# Editing a nanobody against an Anaerostipes HTH domain

A site that mixes oily side chains with polar and charged ones poses a chemical problem: a binder must cover the oily surface while compensating any polar group it pulls out of water. Here that site lay on the helices and loops of an HTH domain-containing protein from Anaerostipes, and the binder was a nanobody.

Target sequence, possibly one domain of the protein: MKRRSTEIMQAILRSKENDISAKQFMSRYDISRRTLKNDINEINDFLKTISMEEILITEDGSFKFGGGCLTEKQ

Starting nanobody: QVQLVESGGGSVQAGGSLRLSCAASGSTLSTYLMAWFRQAPGKGREGVAVIFGGGVALDAVKGRFTISQDNAKNTLYLQMNSLKPEDTAMYYCAAYDLNADYDTGPVTLDYFYWGQGTQVTVSS

Here is the predicted structure of the unmutated complex.
Amino acid sequence: MKRRSTEIMQAILRSKENDISAKQFMSRYDISRRTLKNDINEINDFLKTISMEEILITEDGSFKFGGGCLTEKQ
Amino acid sequence: QVQLVESGGGSVQAGGSLRLSCAASGSTLSTYLMAWFRQAPGKGREGVAVIFGGGVALDAVKGRFTISQDNAKNTLYLQMNSLKPEDTAMYYCAAYDLNADYDTGPVTLDYFYWGQGTQVTVSS
Repeated sequence: MKRRSTEIMQAILRSKENDISAKQFMSRYDISRRTLKNDINEINDFLKTISMEEILITEDGSFKFGGGCLTEKQ
Repeated sequence: QVQLVESGGGSVQAGGSLRLSCAASGSTLSTYLMAWFRQAPGKGREGVAVIFGGGVALDAVKGRFTISQDNAKNTLYLQMNSLKPEDTAMYYCAAYDLNADYDTGPVTLDYFYWGQGTQVTVSS
């Protein structure tokens, strides 16, 4: 798995904080939405290998796992 | 090189509970994606739950199993509630080094570190 995809996955899995968004990753790495989607697809291939549901990007740029939201406010 | 040893398996009647433990040595768990897998007779090995660094836990067994990690004890847990006969399997503790820089190509289960497994048997 690419280093950038690994870093994105670590950030999503470590955090209960609200500052995890698609726009923040795009700005941090200077990448397009399409490039971020490709990174998320690589992460989802990994999750499929381990029998987990995929991560989805919502319309507002949040992340959710299966039917739930991974990034939450207090 | 992380080494993993599972414990806490056994026989239980349906509706019962078990808590599995996985003691790790040789490395700290904080940098690994930690997981529980299970393998029923005649089936492939499947992921049950994953956690990274004590953060967000993901599971495949909606609400019945809870993965947790105690970094001070270097130990992974699986709390299994409302057990069903279908949960009968060998349960494995596994670790994937997220900080390893792998080349292109699919990640496979061969890239994980594995324990020897602990048997869970649920009778009706």

Numbering runs sequentially along each chain, without an antibody scheme. All structures, and whether each edit helped or hurt binding, were computed and never checked by measurement. Each candidate was made from the current lead and compared with it.

## V107I + F112I

The CDR3 pair V107I + F112I was predicted to weaken binding and was dropped. I107 still touched target M1 and F46 but lacked valine's backbone hydrogen bond to T49. F112 had rested against target F46 and I50, whereas the smaller isoleucine made no lasting contact. Either loss could have mattered.

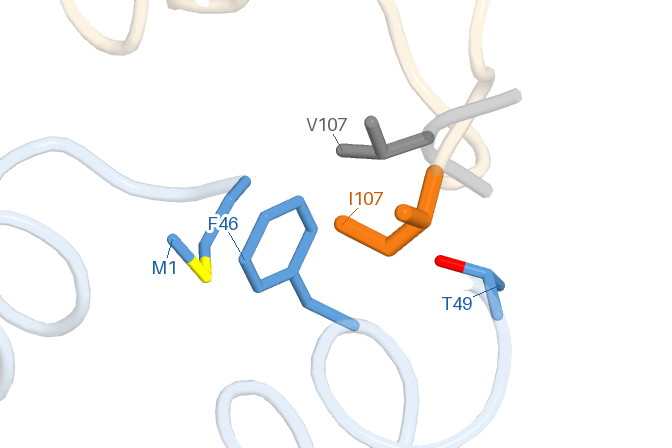
V107I near target M1, F46 and T49, with the old side chain gray, the new one orange and target residues blue. Throughout, dashed lines are the polar contacts of just the one model drawn; only those that persist from model to model count as bonds in the text.

## L58F

L58F, in CDR2, left predicted affinity about unchanged and was not kept. Leucine had contacted target L13 and F65, while phenylalanine met M52 instead, apparently an even trade of hydrophobic contacts.

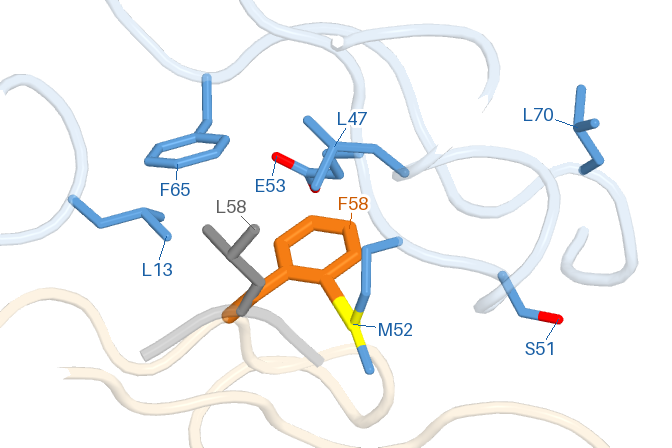
L58F among target L13, M52 and F65.

## L98F

With L98F in CDR3, predicted affinity increased, and this candidate became the current lead. The ring kept leucine's contacts with target T6 and Q10 and also reached M9. Its broader nonpolar face probably covered this helix more fully.

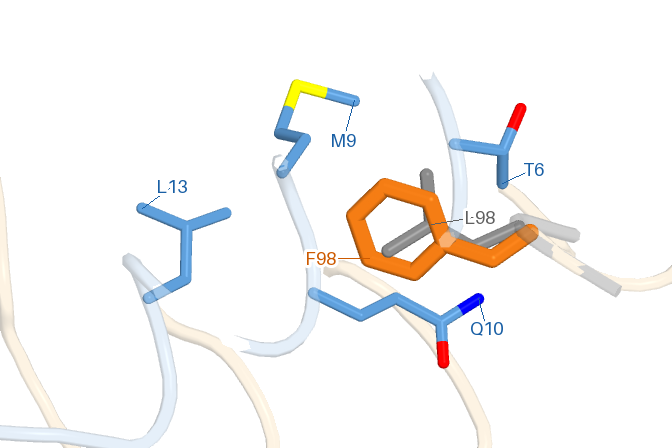
L98F beside target T6, M9, Q10 and L13.

## G55R

G55R came out behind in the prediction and was discarded. The CDR2 glycine had only grazed target L13 and R14. Arginine lay against both, reached E72 and hydrogen-bonded to the R14 backbone. However, binder V56 and L58 lost their contacts with target L13, including a backbone hydrogen bond from V56. Replacing a flexible glycine may have unsettled the loop.

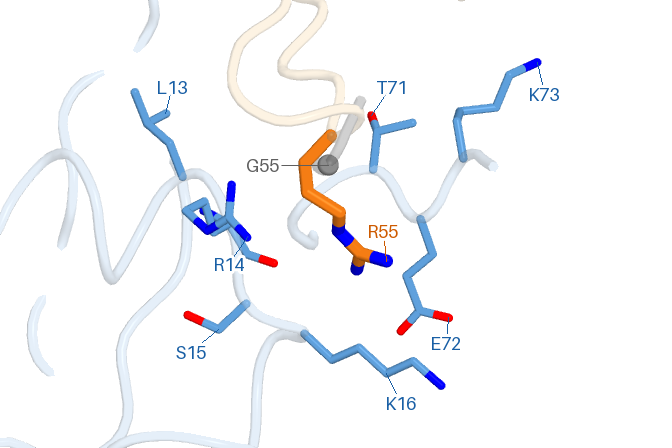
G55R near target L13, R14 and E72.

## F52Y + V56P

F52Y + V56P, both in CDR2, was predicted to bind more tightly and took over as the current lead. Tyrosine preserved the ring's packing against target Q10, L13 and R14 and added a hydrogen bond to Q10. Proline, which has no backbone NH, gave up valine's hydrogen bond to target L13 and only brushed L13 and S15. Binder L58 also left L13. The new hydrogen bond or a stiffer loop may have outweighed these losses, but neither edit was tested alone.

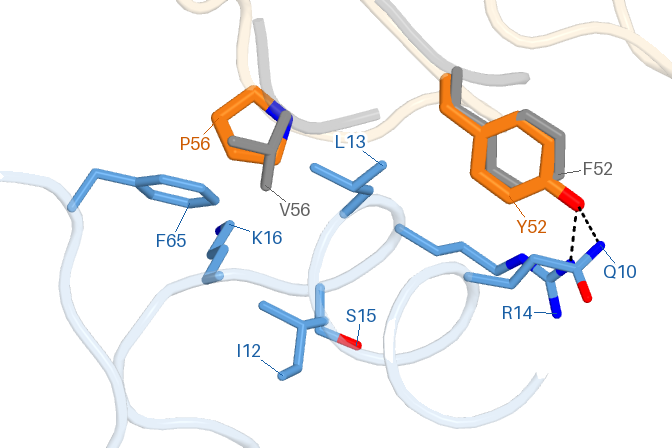
F52Y + V56P with target Q10, L13, R14 and S15.

## L109Y

L109Y made no clear difference to predicted binding, so leucine stayed. This CDR3 residue had been in marginal contact with target T49 and I50, and tyrosine hydrogen-bonded to the T49 backbone. Elsewhere, binder L33 and N99 gained contacts with target L13 and R3, respectively, while binder G105 lost its backbone bond to M1. The changes may have cancelled.

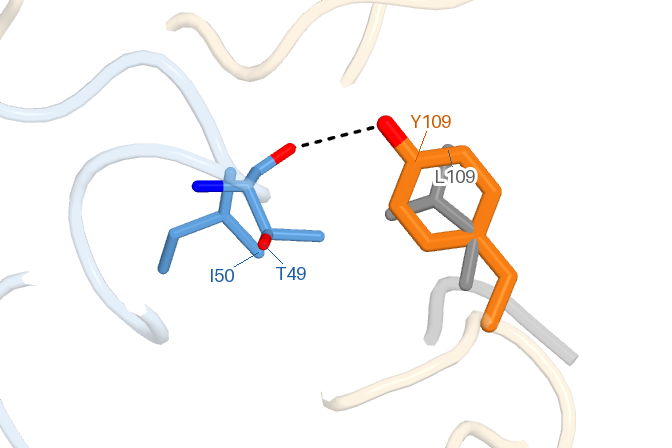
L109Y next to target T49 and I50.

## Y102F

Y102F, in CDR3, scored level with the current lead and was set aside. Both rings leaned on target R3, and phenylalanine also touched T6. The hydroxyl had shown no hydrogen bond to the target, which may be why it was dispensable.

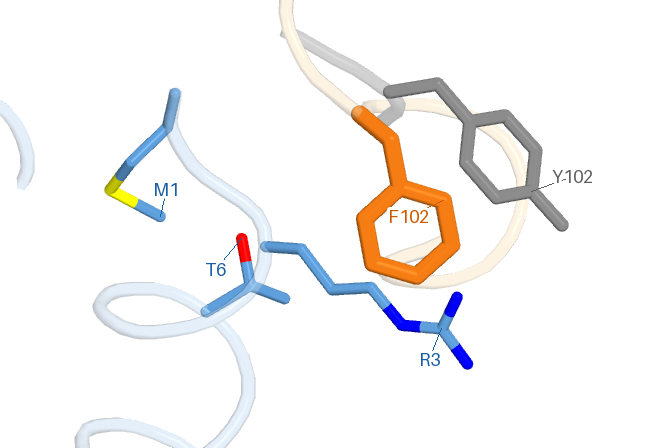
Y102F near target R3 and T6.

## P56T

Predicted affinity held steady with P56T, and proline remained. Threonine restored the backbone hydrogen bond to target L13, contacted L13 and L70, and bonded to the S15 backbone, while binder Y102 lost touch with R3. The richer local contacts brought no predicted gain, which suggests that the previous improvement did not require proline specifically.

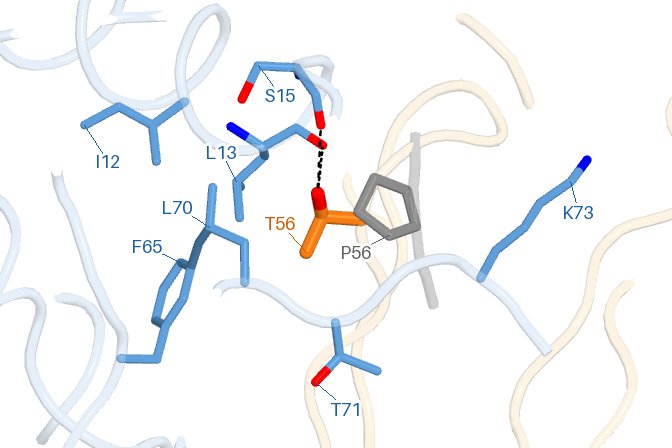
P56T with target L13, S15 and L70.

## L33M + T104I

L33M + T104I came out about even in the prediction, and neither edit was retained. In CDR1, methionine kept leucine's contact with target F46 and added L13. In CDR3, position 104 hardly met target M1 as either residue. Binder F98 gained target L13 and binder Y102 lost R3, to little apparent effect.

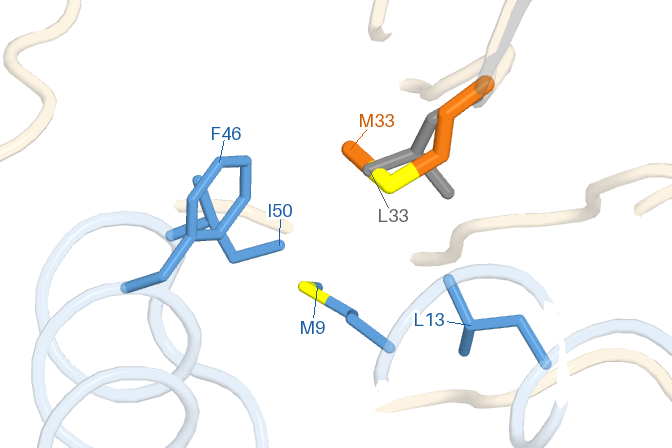
L33M among target M9, L13, F46 and I50.

## F98N

F98N sharply decreased predicted affinity and was rejected. Asparagine replaced the ring's packing on target T6, M9 and Q10 with a hydrogen bond to Q10, and binder Y52 lost its own bond to that residue. New contacts from binder L33 to target M9 and L13, and from binder G47 to I50, did not compensate. The predicted order of phenylalanine, leucine, then asparagine suggests that nonpolar bulk mattered here.

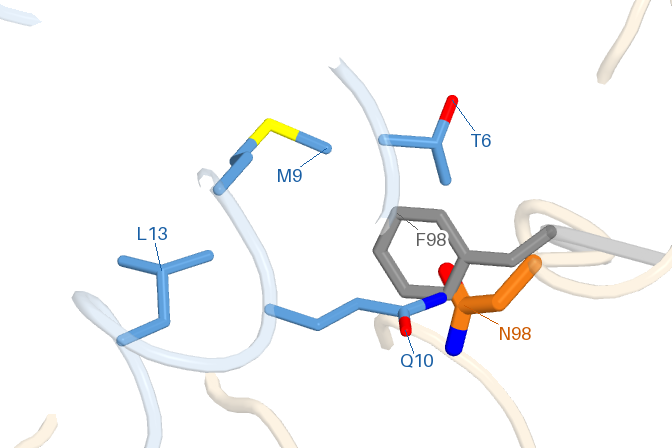
F98N facing target T6, M9, Q10 and L13.

## Y52E + D101E

Y52E + D101E scored far below the current lead and went no further. E52 hydrogen-bonded to target Q10 and formed a salt bridge with R14, but lost the ring's packing on Q10 and L13. In CDR3, D101 had hydrogen-bonded to target T6 and the M1 backbone, whereas the longer glutamate found no stable partner. The salt bridge did not rescue the pair, and the cost cannot be assigned to either edit.

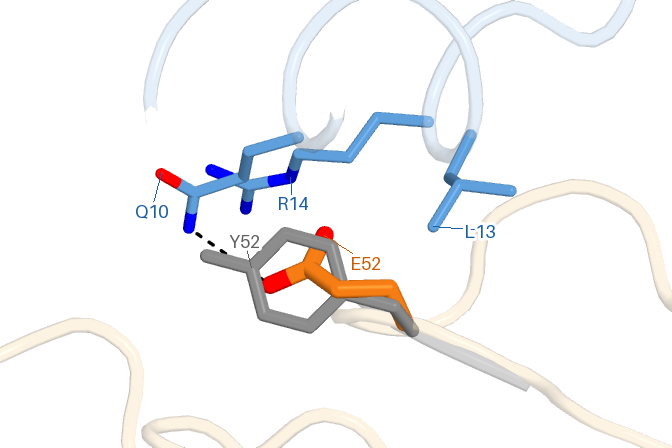
Y52E alongside target Q10, L13 and R14.

## L58R

L58R was predicted to strengthen binding and became the current lead. Arginine kept leucine's contact with target F65 and added hydrogen bonds to the backbone of L13 and S15. Carbonyls near a helix end often lack partners, so a long hydrogen-bond donor plausibly offered what leucine and phenylalanine could not. Binder G47 also gained a backbone bond to target I50, and binder P56 settled against K16.

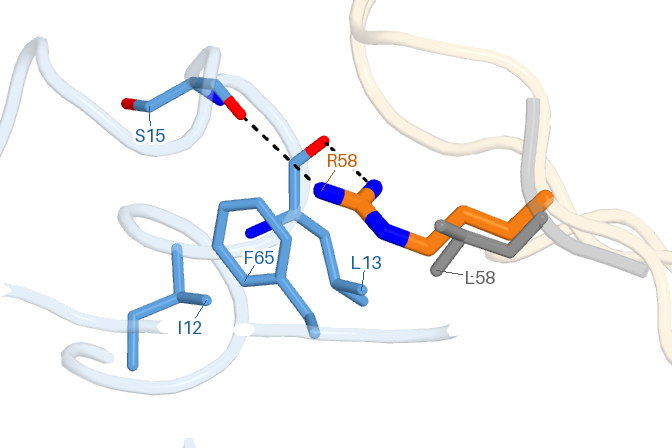
L58R with target L13, S15 and F65.

## G105V

G105V had little effect on predicted affinity and was not adopted. The CDR3 glycine had made a backbone hydrogen bond with target M1, a residue that valine scarcely touched. That bond seemed to contribute little.

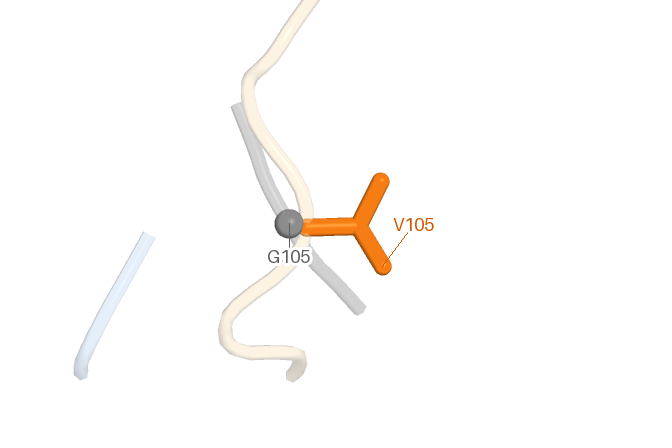
G105V, with no target residue close enough to be drawn.

## G105A

For G105A, the prediction was essentially a tie, so glycine stayed. Alanine preserved the backbone bond to target M1, and its methyl group added no contact.

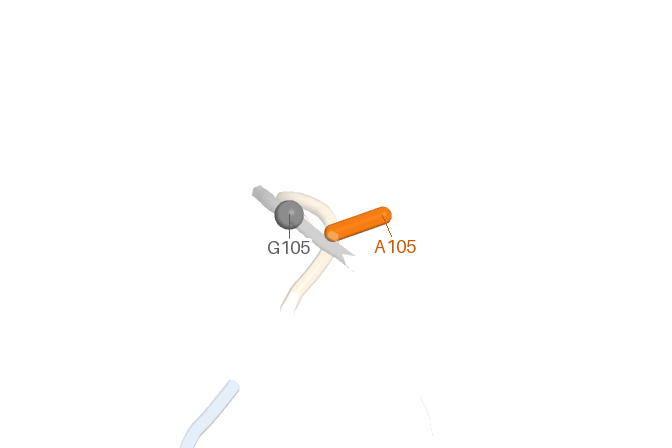
G105A, with no target residue near enough to appear.

## F112M

F112M was predicted to bind more weakly and was abandoned. Methionine lost the ring's contact with target F46 and only skimmed I50. Contacts shifted elsewhere too: binder L33, T104 and V107 gained some, while binder G47 and D101 lost some. Like the earlier isoleucine, methionine was hydrophobic yet missed F46, suggesting that the ring's shape mattered.

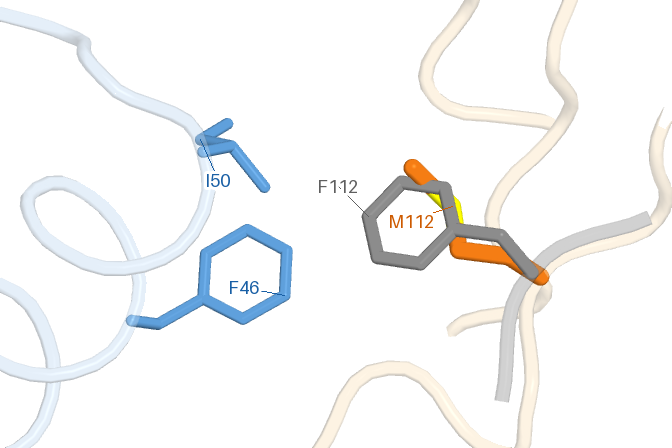
F112M beside target F46 and I50.

## D103N

D103N, in CDR3, neither raised nor lowered predicted affinity appreciably and was left out. Aspartate had touched target M1 and K2 and bonded to the K2 backbone, but sat near the like-charged E42. Asparagine removed that charge while keeping only a faint contact with M1. Binder T104 gained a backbone bond to M1 as D101 lost its hold there. Relieved repulsion may have balanced the lost contacts.

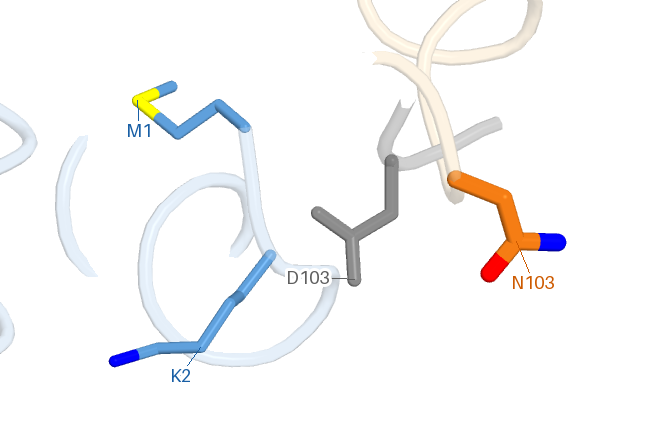
D103N near target M1 and K2.

## L33M + Y52W

L33M + Y52W fell far behind in the prediction, leaving the current lead in place. M33 contacted target F46 as leucine had. Tryptophan still lay against target L13 and R14 but lost both the packing and the hydrogen bond with Q10, and binder D101 stopped packing against M1. Because L33M had been tolerated in another pair, the bulkier ring was the likelier cause, though it was not isolated.

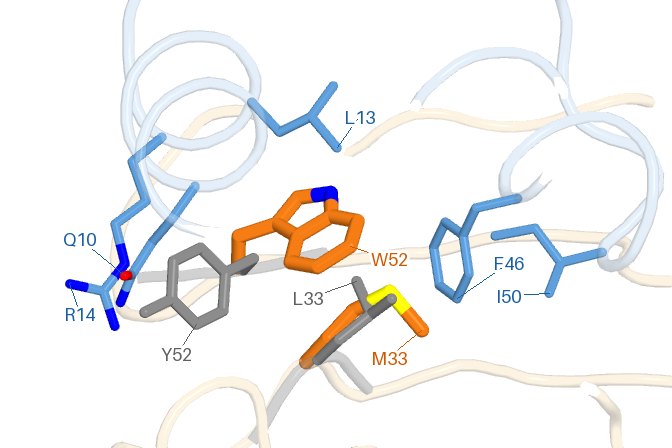
L33M + Y52W with target Q10, L13, R14 and F46.

## The final design and what the target wants

The best design overall carried F52Y + V56P + L58R + L98F. It was predicted to bind far more tightly than the starting nanobody, with a confidently modelled interface.

Final sequence: QVQLVESGGGSVQAGGSLRLSCAASGSTLSTYLMAWFRQAPGKGREGVAVIYGGGPARDAVKGRFTISQDNAKNTLYLQMNSLKPEDTAMYYCAAYDFNADYDTGPVTLDYFYWGQGTQVTVSS

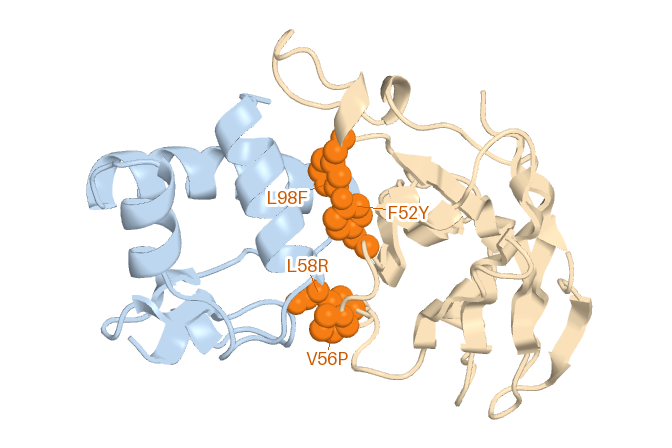
The whole final complex, with the target pale blue, the binder pale orange and side chains that differ from the start as orange spheres.

The predictions favored phenylalanine at two binder positions: 98, which finally spanned target T6, M9, Q10, L13 and F46, and 112, which covered F46 and I50. Binder L33, F37, Y96 and V107 surrounded the same F46 and I50 patch. In CDR2, the favored combination was a tyrosine at 52 that both packed and hydrogen-bonded to target Q10, glycine at 55, proline or threonine at 56, and an arginine at 58 that reached the target backbone.

Binder positions 102, 103, 105 and 109 tolerated the edits tried, without predicted gain. The predictions argued against a small polar residue at 98, aliphatic replacements at 112 and arginine at 55. Glutamate or tryptophan at 52 also looked unfavorable, although each was tried only within a pair. Overall, the predictions favored new hydrogen bonds where the aromatic packing was kept, and disfavored trading that packing away to get them.